The surface this binder covers is the strand-lined face of a leucine-rich repeat domain from Microcoleaceae, where short repeats stack into a curved sheet. Tyrosines form a broad aromatic strip across it, and a loop rich in polar and acidic groups runs along one edge.

Target, leucine-rich repeat domain-containing protein: MSSLEPEITKTFTCFADWCLHKDSLSKEAKHTIDLLLEIAGTSDCEEADRILSNRTELDLSSNQITDISGLSPLANLTYLYLEDNQITDISGLSTLTNLTYFNLRYNQITDISGLSPFTNLTYLNLNYNQITDISGLSTLTNLTYLNLRDNQITDIGGLSTLTNLIKLILGNR

The binder is a nanobody, numbered here sequentially along the chain rather than by an antibody scheme.

Starting binder: QVQLQESGGGLVQPGGSLRLSCAASGSISGILRMGWYRQPPGKQREWVATISDDEFEPYADSVKGRFAISRDNAKNTVYLQMNDLKPEDTAVYYCNALGRGSKSWGQGTQVTVSS

Predicted complex (target, then binder):
């Protein structure tokens, strides 16, 4: 007897996929999708996809976000604000390689190895996180602004490749 | 709570200038950044410019080189200097402020660019 049903494996490739299946997501992922729909100003998933996919700026700061995987299809973003959330994992954003400005301050991030693809960044704010290892920043050679204050960094050797920095903020408190 | 009040809108001819003000009051010590958005007639609200406590002032591509955001900390006021105004800049302009755990919006000021 067939005791196994095929697992429905969803590979979401656009925002409309996330939107159409939002009620099957975790509540953390659904929360982010609902915020994106509010920003798009529509409940129509295909219309929201068109609106959101054309955006180059997105501000999701102070929204109690923990799961950002639903942002992965928004590859045209160049400015992203995620300040003051509860984010710990940024691996879902590896597709957002057009970012030039990324603000992640006031989160709970520990691992930033996922930032290595973001080679277009000129501004990165990681103030008030829980980062210890910054070796993942070594590829971000276009950075002119980097804020790492109020983290748990003990070794700044990973910053030696960042020869374009104009402003570097370190330290704790 | 942060209270925001925009002013300085009005009617201007193409090529003209206006200076918008946004005065902040209330619980202002927790503000992380302020910015300007606009809502053109029949369109969705769109970002214009941001000024944050870390000295960075990004702008939307459509206004770069024409608009300048600035701040007077003594008056808790953010300004938007708008030069070389075009009919497509016609909109209600809104100020916003981001604080820890909250966002605040003003009521808006109308800018109309027409001959």
């Amino acid at each position: 007897m067939s005791s196994l049903e095929p697992e429905i494996t969803k590979t979401f490739t656009c925002f409309a996929d996330w939107c159409l299946h939002k009620d099957s997501l975790s509540k953390e992922a659904k929360h982010t999708i609902d915020l994106l729909l509010e920003i798009a100003g529509t409940s129509d998933c295909e219309e929201a996809d068109r609106i959101l996919s054309n955006r180059t700026e997105l501000d999701l700061s102070s929204n109690q976000i923990t799961d950002i995987s639903g942002l992965s299809p928004l590859a045209n973003l160049t400015y992203l604000y995620l300040e003051d959330n509860q984010i710990t994992d940024i691996s879902g954003l590896s597709t957002l390689t057009n970012l030039t400005y990324f603000n992640l301050r006031y989160n709970q991030i520990t691992d930033i190895s996922g930032l290595s693809p973001f080679t277009n960044l000129t501004y990165l704010n990681l103030n008030y996180n829980q980062i210890t290892d910054i070796s993942g920043l070594s590829t971000l050679t276009n950075l002119t602004y980097l804020n790492l204050r109020d983290n748990q960094i003990t070794d700044i050797g990973g910053l030696s490749t960042l020869t374009n920095l104009i402003k570097l903020i370190l330290g704790n408190r | 709570q942060v209270q925001l009040q925009e002013s300085g809108g009005g009617l201007v001819q193409p090529g003209g200038s206006l200076r918008l003000s946004c005065a902040a009051s209330g619980s202002i010590s927790g503000i992380l950044r302020m910015g300007w958005y606009r809502q053109p007639p029949g369109k969705q609200r769109e970002w214009v410019a941001t000024i944050s406590d870390d000295e960075f002032e990004p702008y939307a591509d459509s206004v770069k080189g024409r608009f300048a955001i600035s701040r007077d900390n003594a008056k808790n006021t953010v300004y938007l200097q708008m030069n070389d105004l075009k009919p497509e800049d016609t909109a209600v302009y809104y100020c916003n402020a981001l604080g820890r755990g909250s966002k605040s919006w003003g009521q808006g000021t109308q800018v109309t660019v027409s001959s």

On the target, Y79, Y81, Y101 and Y123 make up the aromatic strip. E57, D59, E83 and D84 supply negative charge, R55 and R105 positive charge, and S61, S62 and N63 a polar loop. In the starting model, the binder's R33 and K103 paired with the acidic groups, W47 and F56 lay on the tyrosines, and CDR3 followed the loop.

Structures and effects alike were computed, not measured: each effect came from comparing how favorably a structure predictor rated the interfaces. Whether any of these designs binds is unknown. Each variant below was built on the parent, the best design so far.

### Variant 1: T50I+D54Y

Both mutations lay in CDR2. T50 only grazed the target's Y81, while D54 hydrogen-bonded to Y123 and Y145 and rested against both. The variant underperformed the parent in silico, so the parent stayed. I50 now sat against Y81, but Y54 had exchanged the hydrogen bonds for contact with Y145 and I169. Losing those polar links may have cost more than the added bulk returned, though the two mutations were not separated.

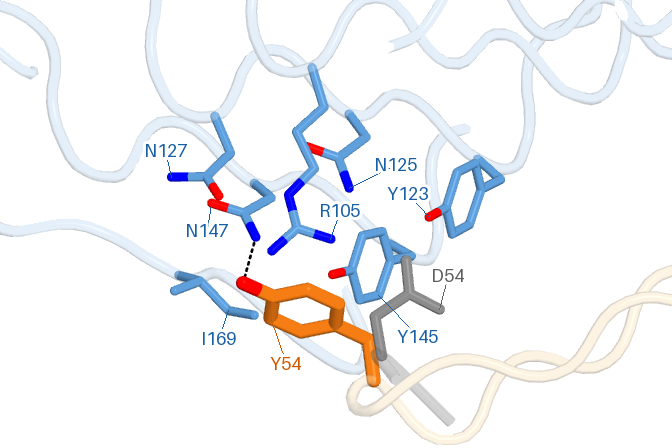
D54Y, with the old side chain gray, the new one orange and target residues including Y123, Y145 and I169 blue. Throughout, dashed lines are the polar contacts of just the one model drawn; a bond that most other predictions lack is treated as absent in the text.

### Variant 2: L32K

L32, in CDR1, lay against the target's R105 and Y106, and its backbone hydrogen-bonded to R105. The mutation put a positive charge there. Predicted affinity was lower, and the parent was kept. K32 touched only Y106, and the backbone bond to R105 was gone. A likely reason is that lysine and R105 carry the same charge and repel each other.

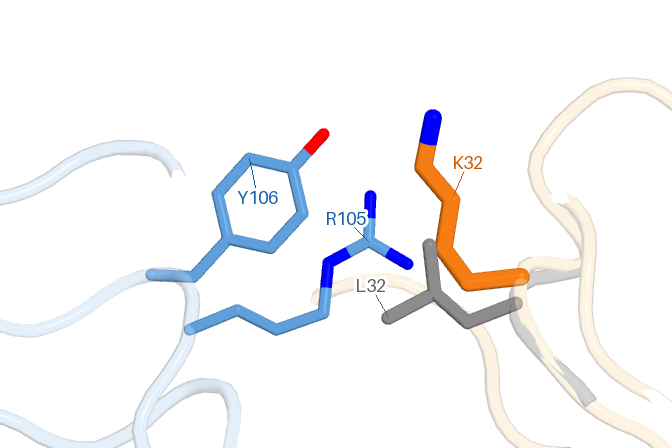
L32K beside target residues R105 and Y106.

### Variant 3: R33N

R33, also in CDR1, formed salt bridges with the target's D59 and E83, hydrogen-bonded to S61 and lay against Y81. Asparagine is shorter and uncharged. The modelled interface deteriorated, leaving the parent in place. N33 kept just a hydrogen bond to E83. The binder's Y37 gained one to D59, but that did not make up the difference. The loss probably reflects two acidic residues left without a positive partner.

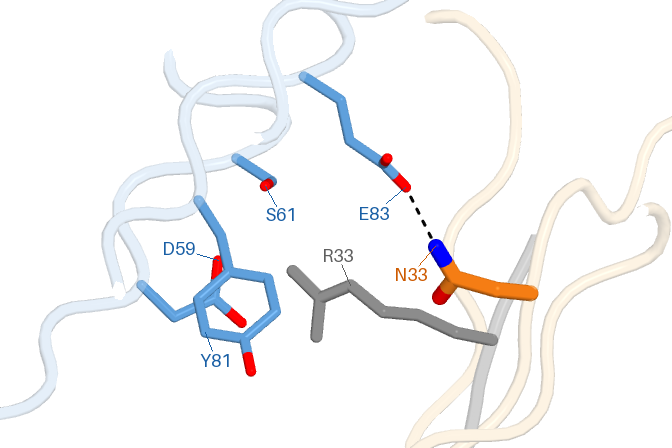
R33N near target residues D59, S61, Y81 and E83.

### Variant 4: P58L+K103N

P58, in CDR2, rested on the target's Y79. K103, in CDR3, formed a salt bridge with D59, hydrogen-bonded to the backbone of S61 and lay against that residue. The pair was predicted to destabilize the complex, and the parent did not change. L58 spread over Y79, Y81 and Y101, whereas N103 had no lasting contact with the target. The missing charge pair with D59 is a plausible cause, but the model could not say which mutation did the harm.

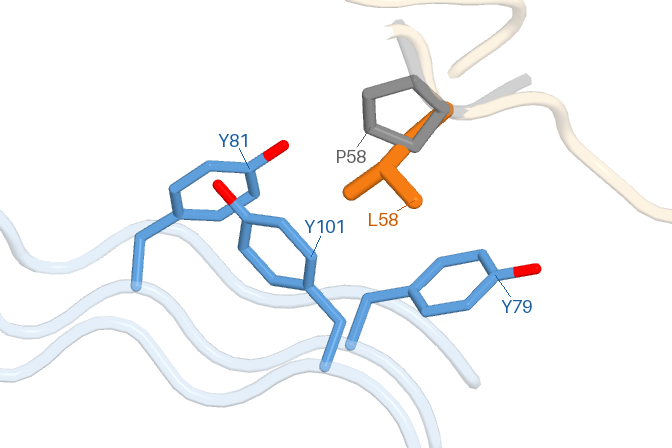
P58L among target residues Y79, Y81 and Y101.

### Variant 5: L32F+D54R

This variant returned to two positions already tried: L32, beside the target's R105 and Y106, and D54, bonded to Y123 and Y145. Predicted affinity was essentially unchanged, so the parent was retained. The whole binder shifted in the model. F32 reached E83 and D84 as well as R105 and Y106, while R54 held nothing steadily. Wider aromatic contact may have offset the lost hydrogen bonds, although the shift makes any such accounting uncertain.

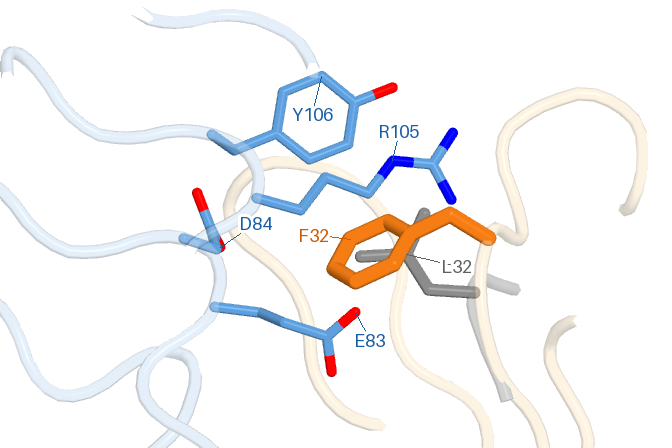
L32F beside target residues E83, D84, R105 and Y106.

### Variant 6: T50V+G99N

T50 made only slight contact with the target's Y81. G99, in CDR3, hydrogen-bonded through its backbone to S62. The predicted effect was close to neutral, and the parent remained. V50 still only brushed Y81, and N99 kept the same backbone bond. With the direct contacts preserved, little change is what one would expect.

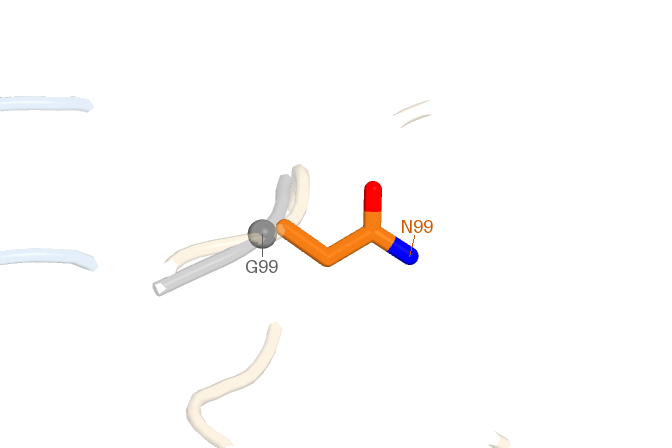
G99N, with no target residue close enough to be drawn.

### Variant 7: L98Y+K103Y

Both mutations placed a tyrosine in CDR3. L98 lay against the target's S61 and E83; K103 held its salt bridge with D59 and its contacts with S61. The modelled interface improved, and this variant became the new parent, carrying both mutations forward.

The binder settled into a shifted pose. Y98 hydrogen-bonded to N63 and to the backbones of D59 and S61, and lay along D59, L60 and S61. Y103 hydrogen-bonded to R55, E57 and the backbone of D59, and rested on I39 and D59. Tyrosine can offer both an aromatic face and a polar hydroxyl, which suits a surface mixing greasy and polar groups. The share owed to each tyrosine was not yet known.

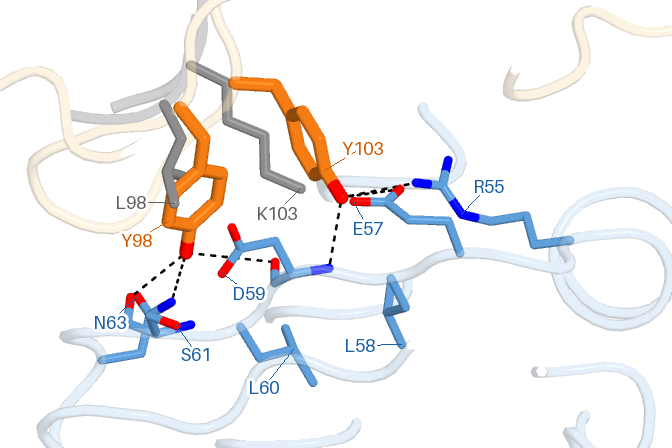
L98Y+K103Y, with the old binder laid onto the new pose, near target residues R55, E57, D59, S61 and N63.

### Variant 8: L32K+P58A

In the shifted pose, L32 only skimmed the target's S61, S62 and E83, and P58 still rested on Y79. The pair was predicted to stabilize the complex, and the parent now took on both mutations. K32 lay against E83, though still near the like-charged R105, and A58 kept its contact with Y79. The nearby negative charge of E83 may explain why lysine fared better here than in the original pose, but P58A could have contributed too.

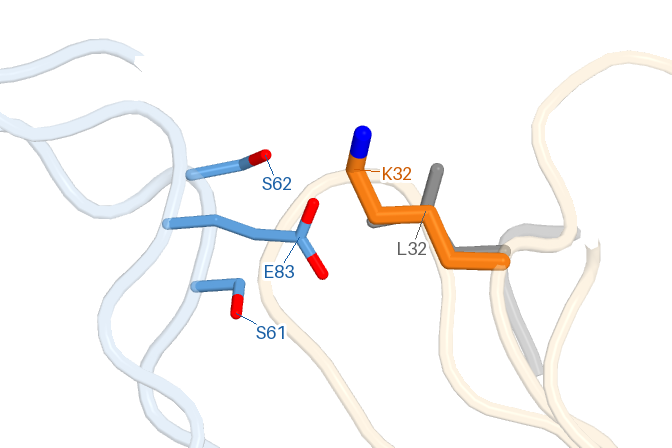
L32K near target residues S61, S62 and E83.

### Variant 9: S102K

S102, in CDR3, had no steady contact with the target. The variant outperformed the parent in silico and replaced it, so S102K was carried forward. K102 had no steady contact either, and no other contact changed. The model therefore gives no direct reason for the gain.

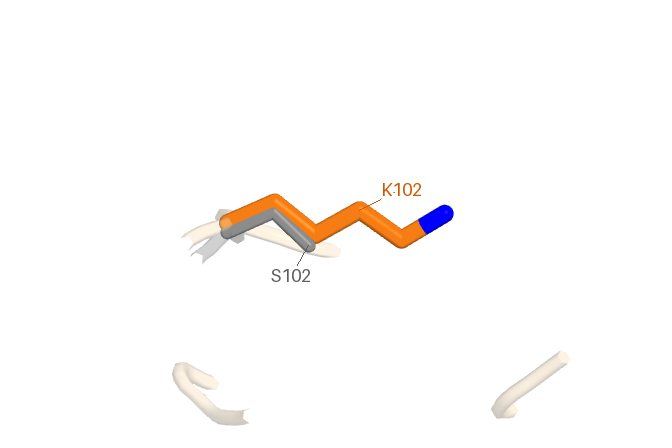
S102K, with no target residue close enough to be drawn.

### Variant 10: Y59S+Y103T

The binder's Y59, in CDR2, just met the target's Y79. Y103 was far more engaged, bonded to R55, E57 and the backbone of D59 and resting on I39 and D59. Predicted affinity was much lower, and the parent stood. S59 touched Y79 as lightly as before, but T103 held nothing steadily. Threonine keeps a hydroxyl yet is much smaller and has no ring, so it probably could not fill the tyrosine's place.

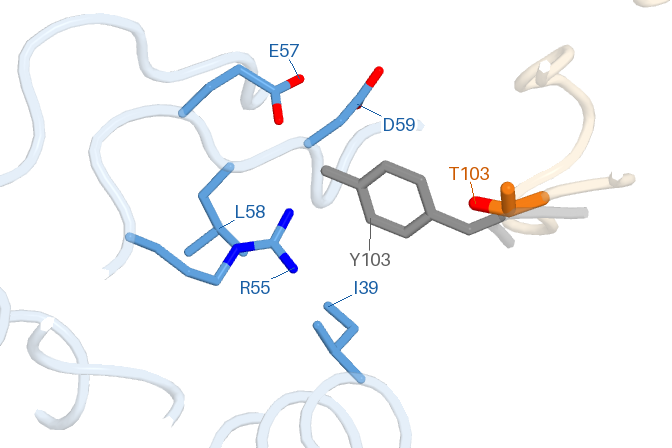
Y103T near target residues I39, R55, E57 and D59.

### Variant 11: Y59D+Y103I

The same two positions changed again, Y59 with its light touch on the target's Y79 and Y103 with its full set of contacts. The modelled interface deteriorated severely, so the parent was unchanged. The prediction did not place this binder reliably, which leaves no new contacts to interpret. Isoleucine cannot make the tyrosine's side-chain hydrogen bonds, a possible factor, but aspartate at 59 may have mattered as well.

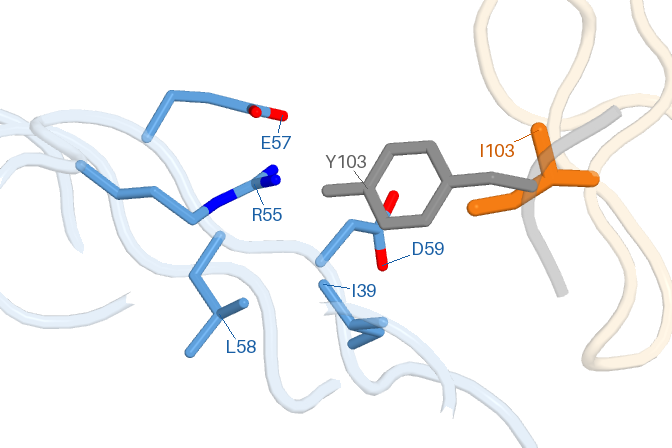
Y103I near target residues I39, R55, E57 and D59.

### Variant 12: F56S+Y103L

F56, in CDR2, lay across the target's Y101 and Y123, and Y103 was engaged as before. The predicted effect was strongly negative, and the parent was kept. S56 still touched both tyrosines and gained a hydrogen bond to Y101, while L103 had no steady contact. That points toward position 103, where leucine is greasy but has no hydroxyl, though the pair alone cannot settle it.

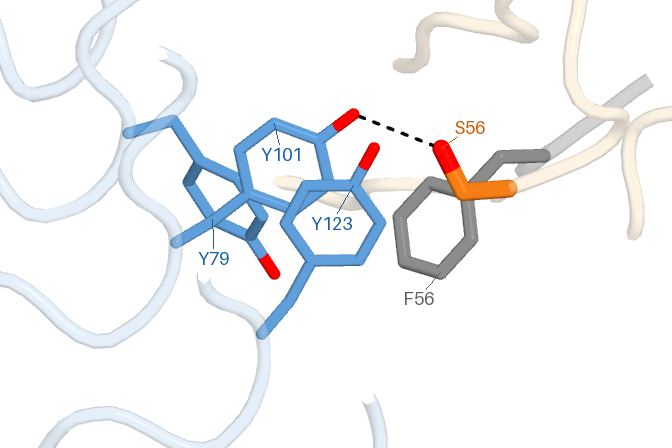
F56S near target residues Y79, Y101 and Y123.

### Variant 13: Y98L

This single mutation restored the starting residue at 98, where Y98 hydrogen-bonded to the target's N63 and to the backbones of D59 and S61. By prediction, the complex was heavily destabilized, and the parent held. L98 touched only D59. Leucine cannot form those hydrogen bonds, the likeliest reason for the drop. The test also showed that, in this parent, the tyrosine at 98 mattered in its own right.

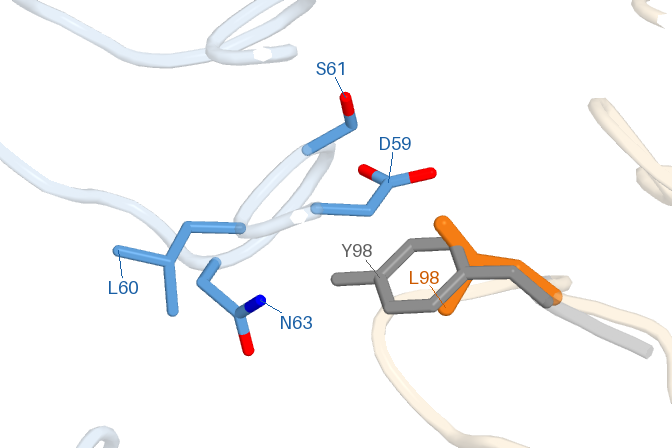
Y98L near target residues D59, L60, S61 and N63.

### Variant 14: G101S

G101, in CDR3, hydrogen-bonded through its backbone to the target's N63. The variant underperformed in silico, and the parent was not replaced. S101 kept that bond, and the only contact lost was the binder's Q44 against I51. Contacts explain little here; perhaps even a small side chain fits this spot less well than none.

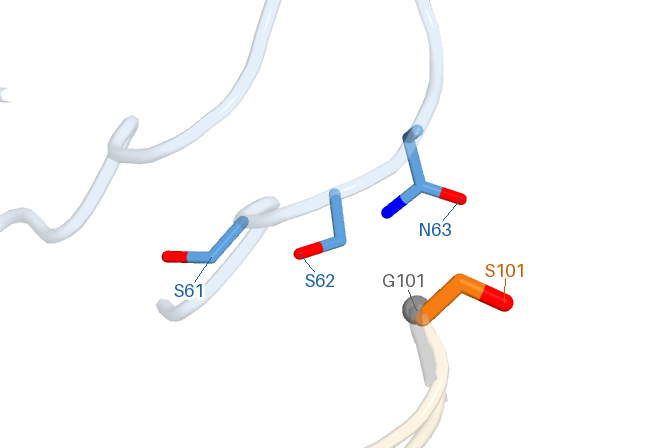
G101S near target residues S61, S62 and N63.

### Variant 15: Y103L

Here Y103, with its bonds to the target's R55, E57 and the backbone of D59, was changed alone. Predicted affinity fell sharply, and the parent remained. L103 made no steady contact, and the salt bridge between the binder's K32 and E83 disappeared too. Leucine's lack of a hydroxyl and an aromatic ring is the probable cause. Y103L was thus harmful without F56S, whose own effect remains unknown.

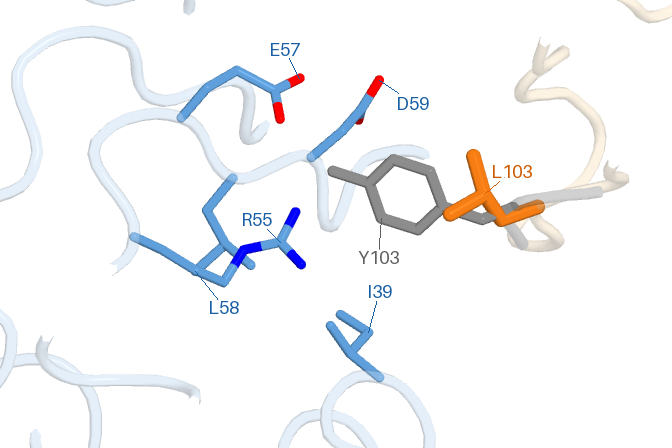
Y103L near target residues I39, R55, E57 and D59.

### The best design

The best design was the parent set by variant 9, carrying L32K+P58A+L98Y+S102K+K103Y. Its predicted affinity was far higher than that of the starting binder.

Final binder: QVQLQESGGGLVQPGGSLRLSCAASGSISGIKRMGWYRQPPGKQREWVATISDDEFEAYADSVKGRFAISRDNAKNTVYLQMNDLKPEDTAVYYCNAYGRGKYSWGQGTQVTVSS

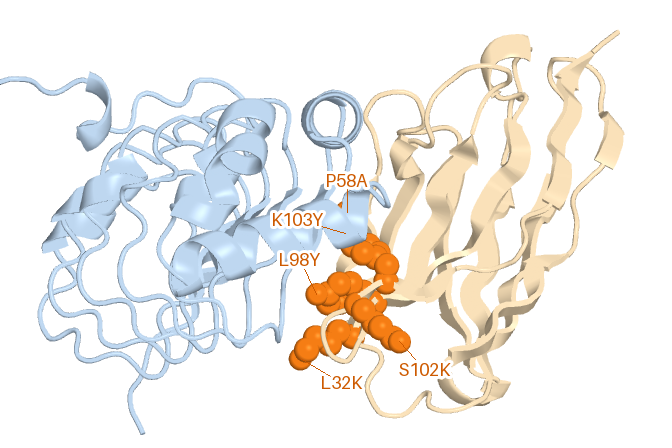
The whole final complex, with the target pale blue, the binder pale orange and the side chains that differ from the start shown as orange spheres.

### What this target wants from a binder

The predictions favored a CDR3 with tyrosine at both 98 and 103, where an aromatic ring and a hydroxyl can work together against the target's D59 to N63 loop and the neighboring I39, R55 and E57. Once the binder had settled into its shifted pose, leucine at either position was strongly unfavorable by itself. Threonine and isoleucine at 103 also appeared in much weaker designs, though each came with a change at Y59.

Beside the acidic D59 and E83, the predictions favored positive charge. R33 was worth keeping, and lysine at 32 looked useful where it could reach E83, but not where it mainly faced R105. That benefit was seen only together with P58A, so it stays tentative.

Against the tyrosine strip, W47 and F56 supplied aromatic contact in the final model, but neither was tested alone. A small alanine at 58 was tolerated alongside L32K. Glycine at 101 was better left without a side chain. Lysine at 102 helped for reasons the contacts do not show.

The main things to avoid are trading the CDR3 tyrosines for purely greasy or much smaller residues, removing the positive charge at 33, and setting a positive charge against R105 with no acidic partner in reach.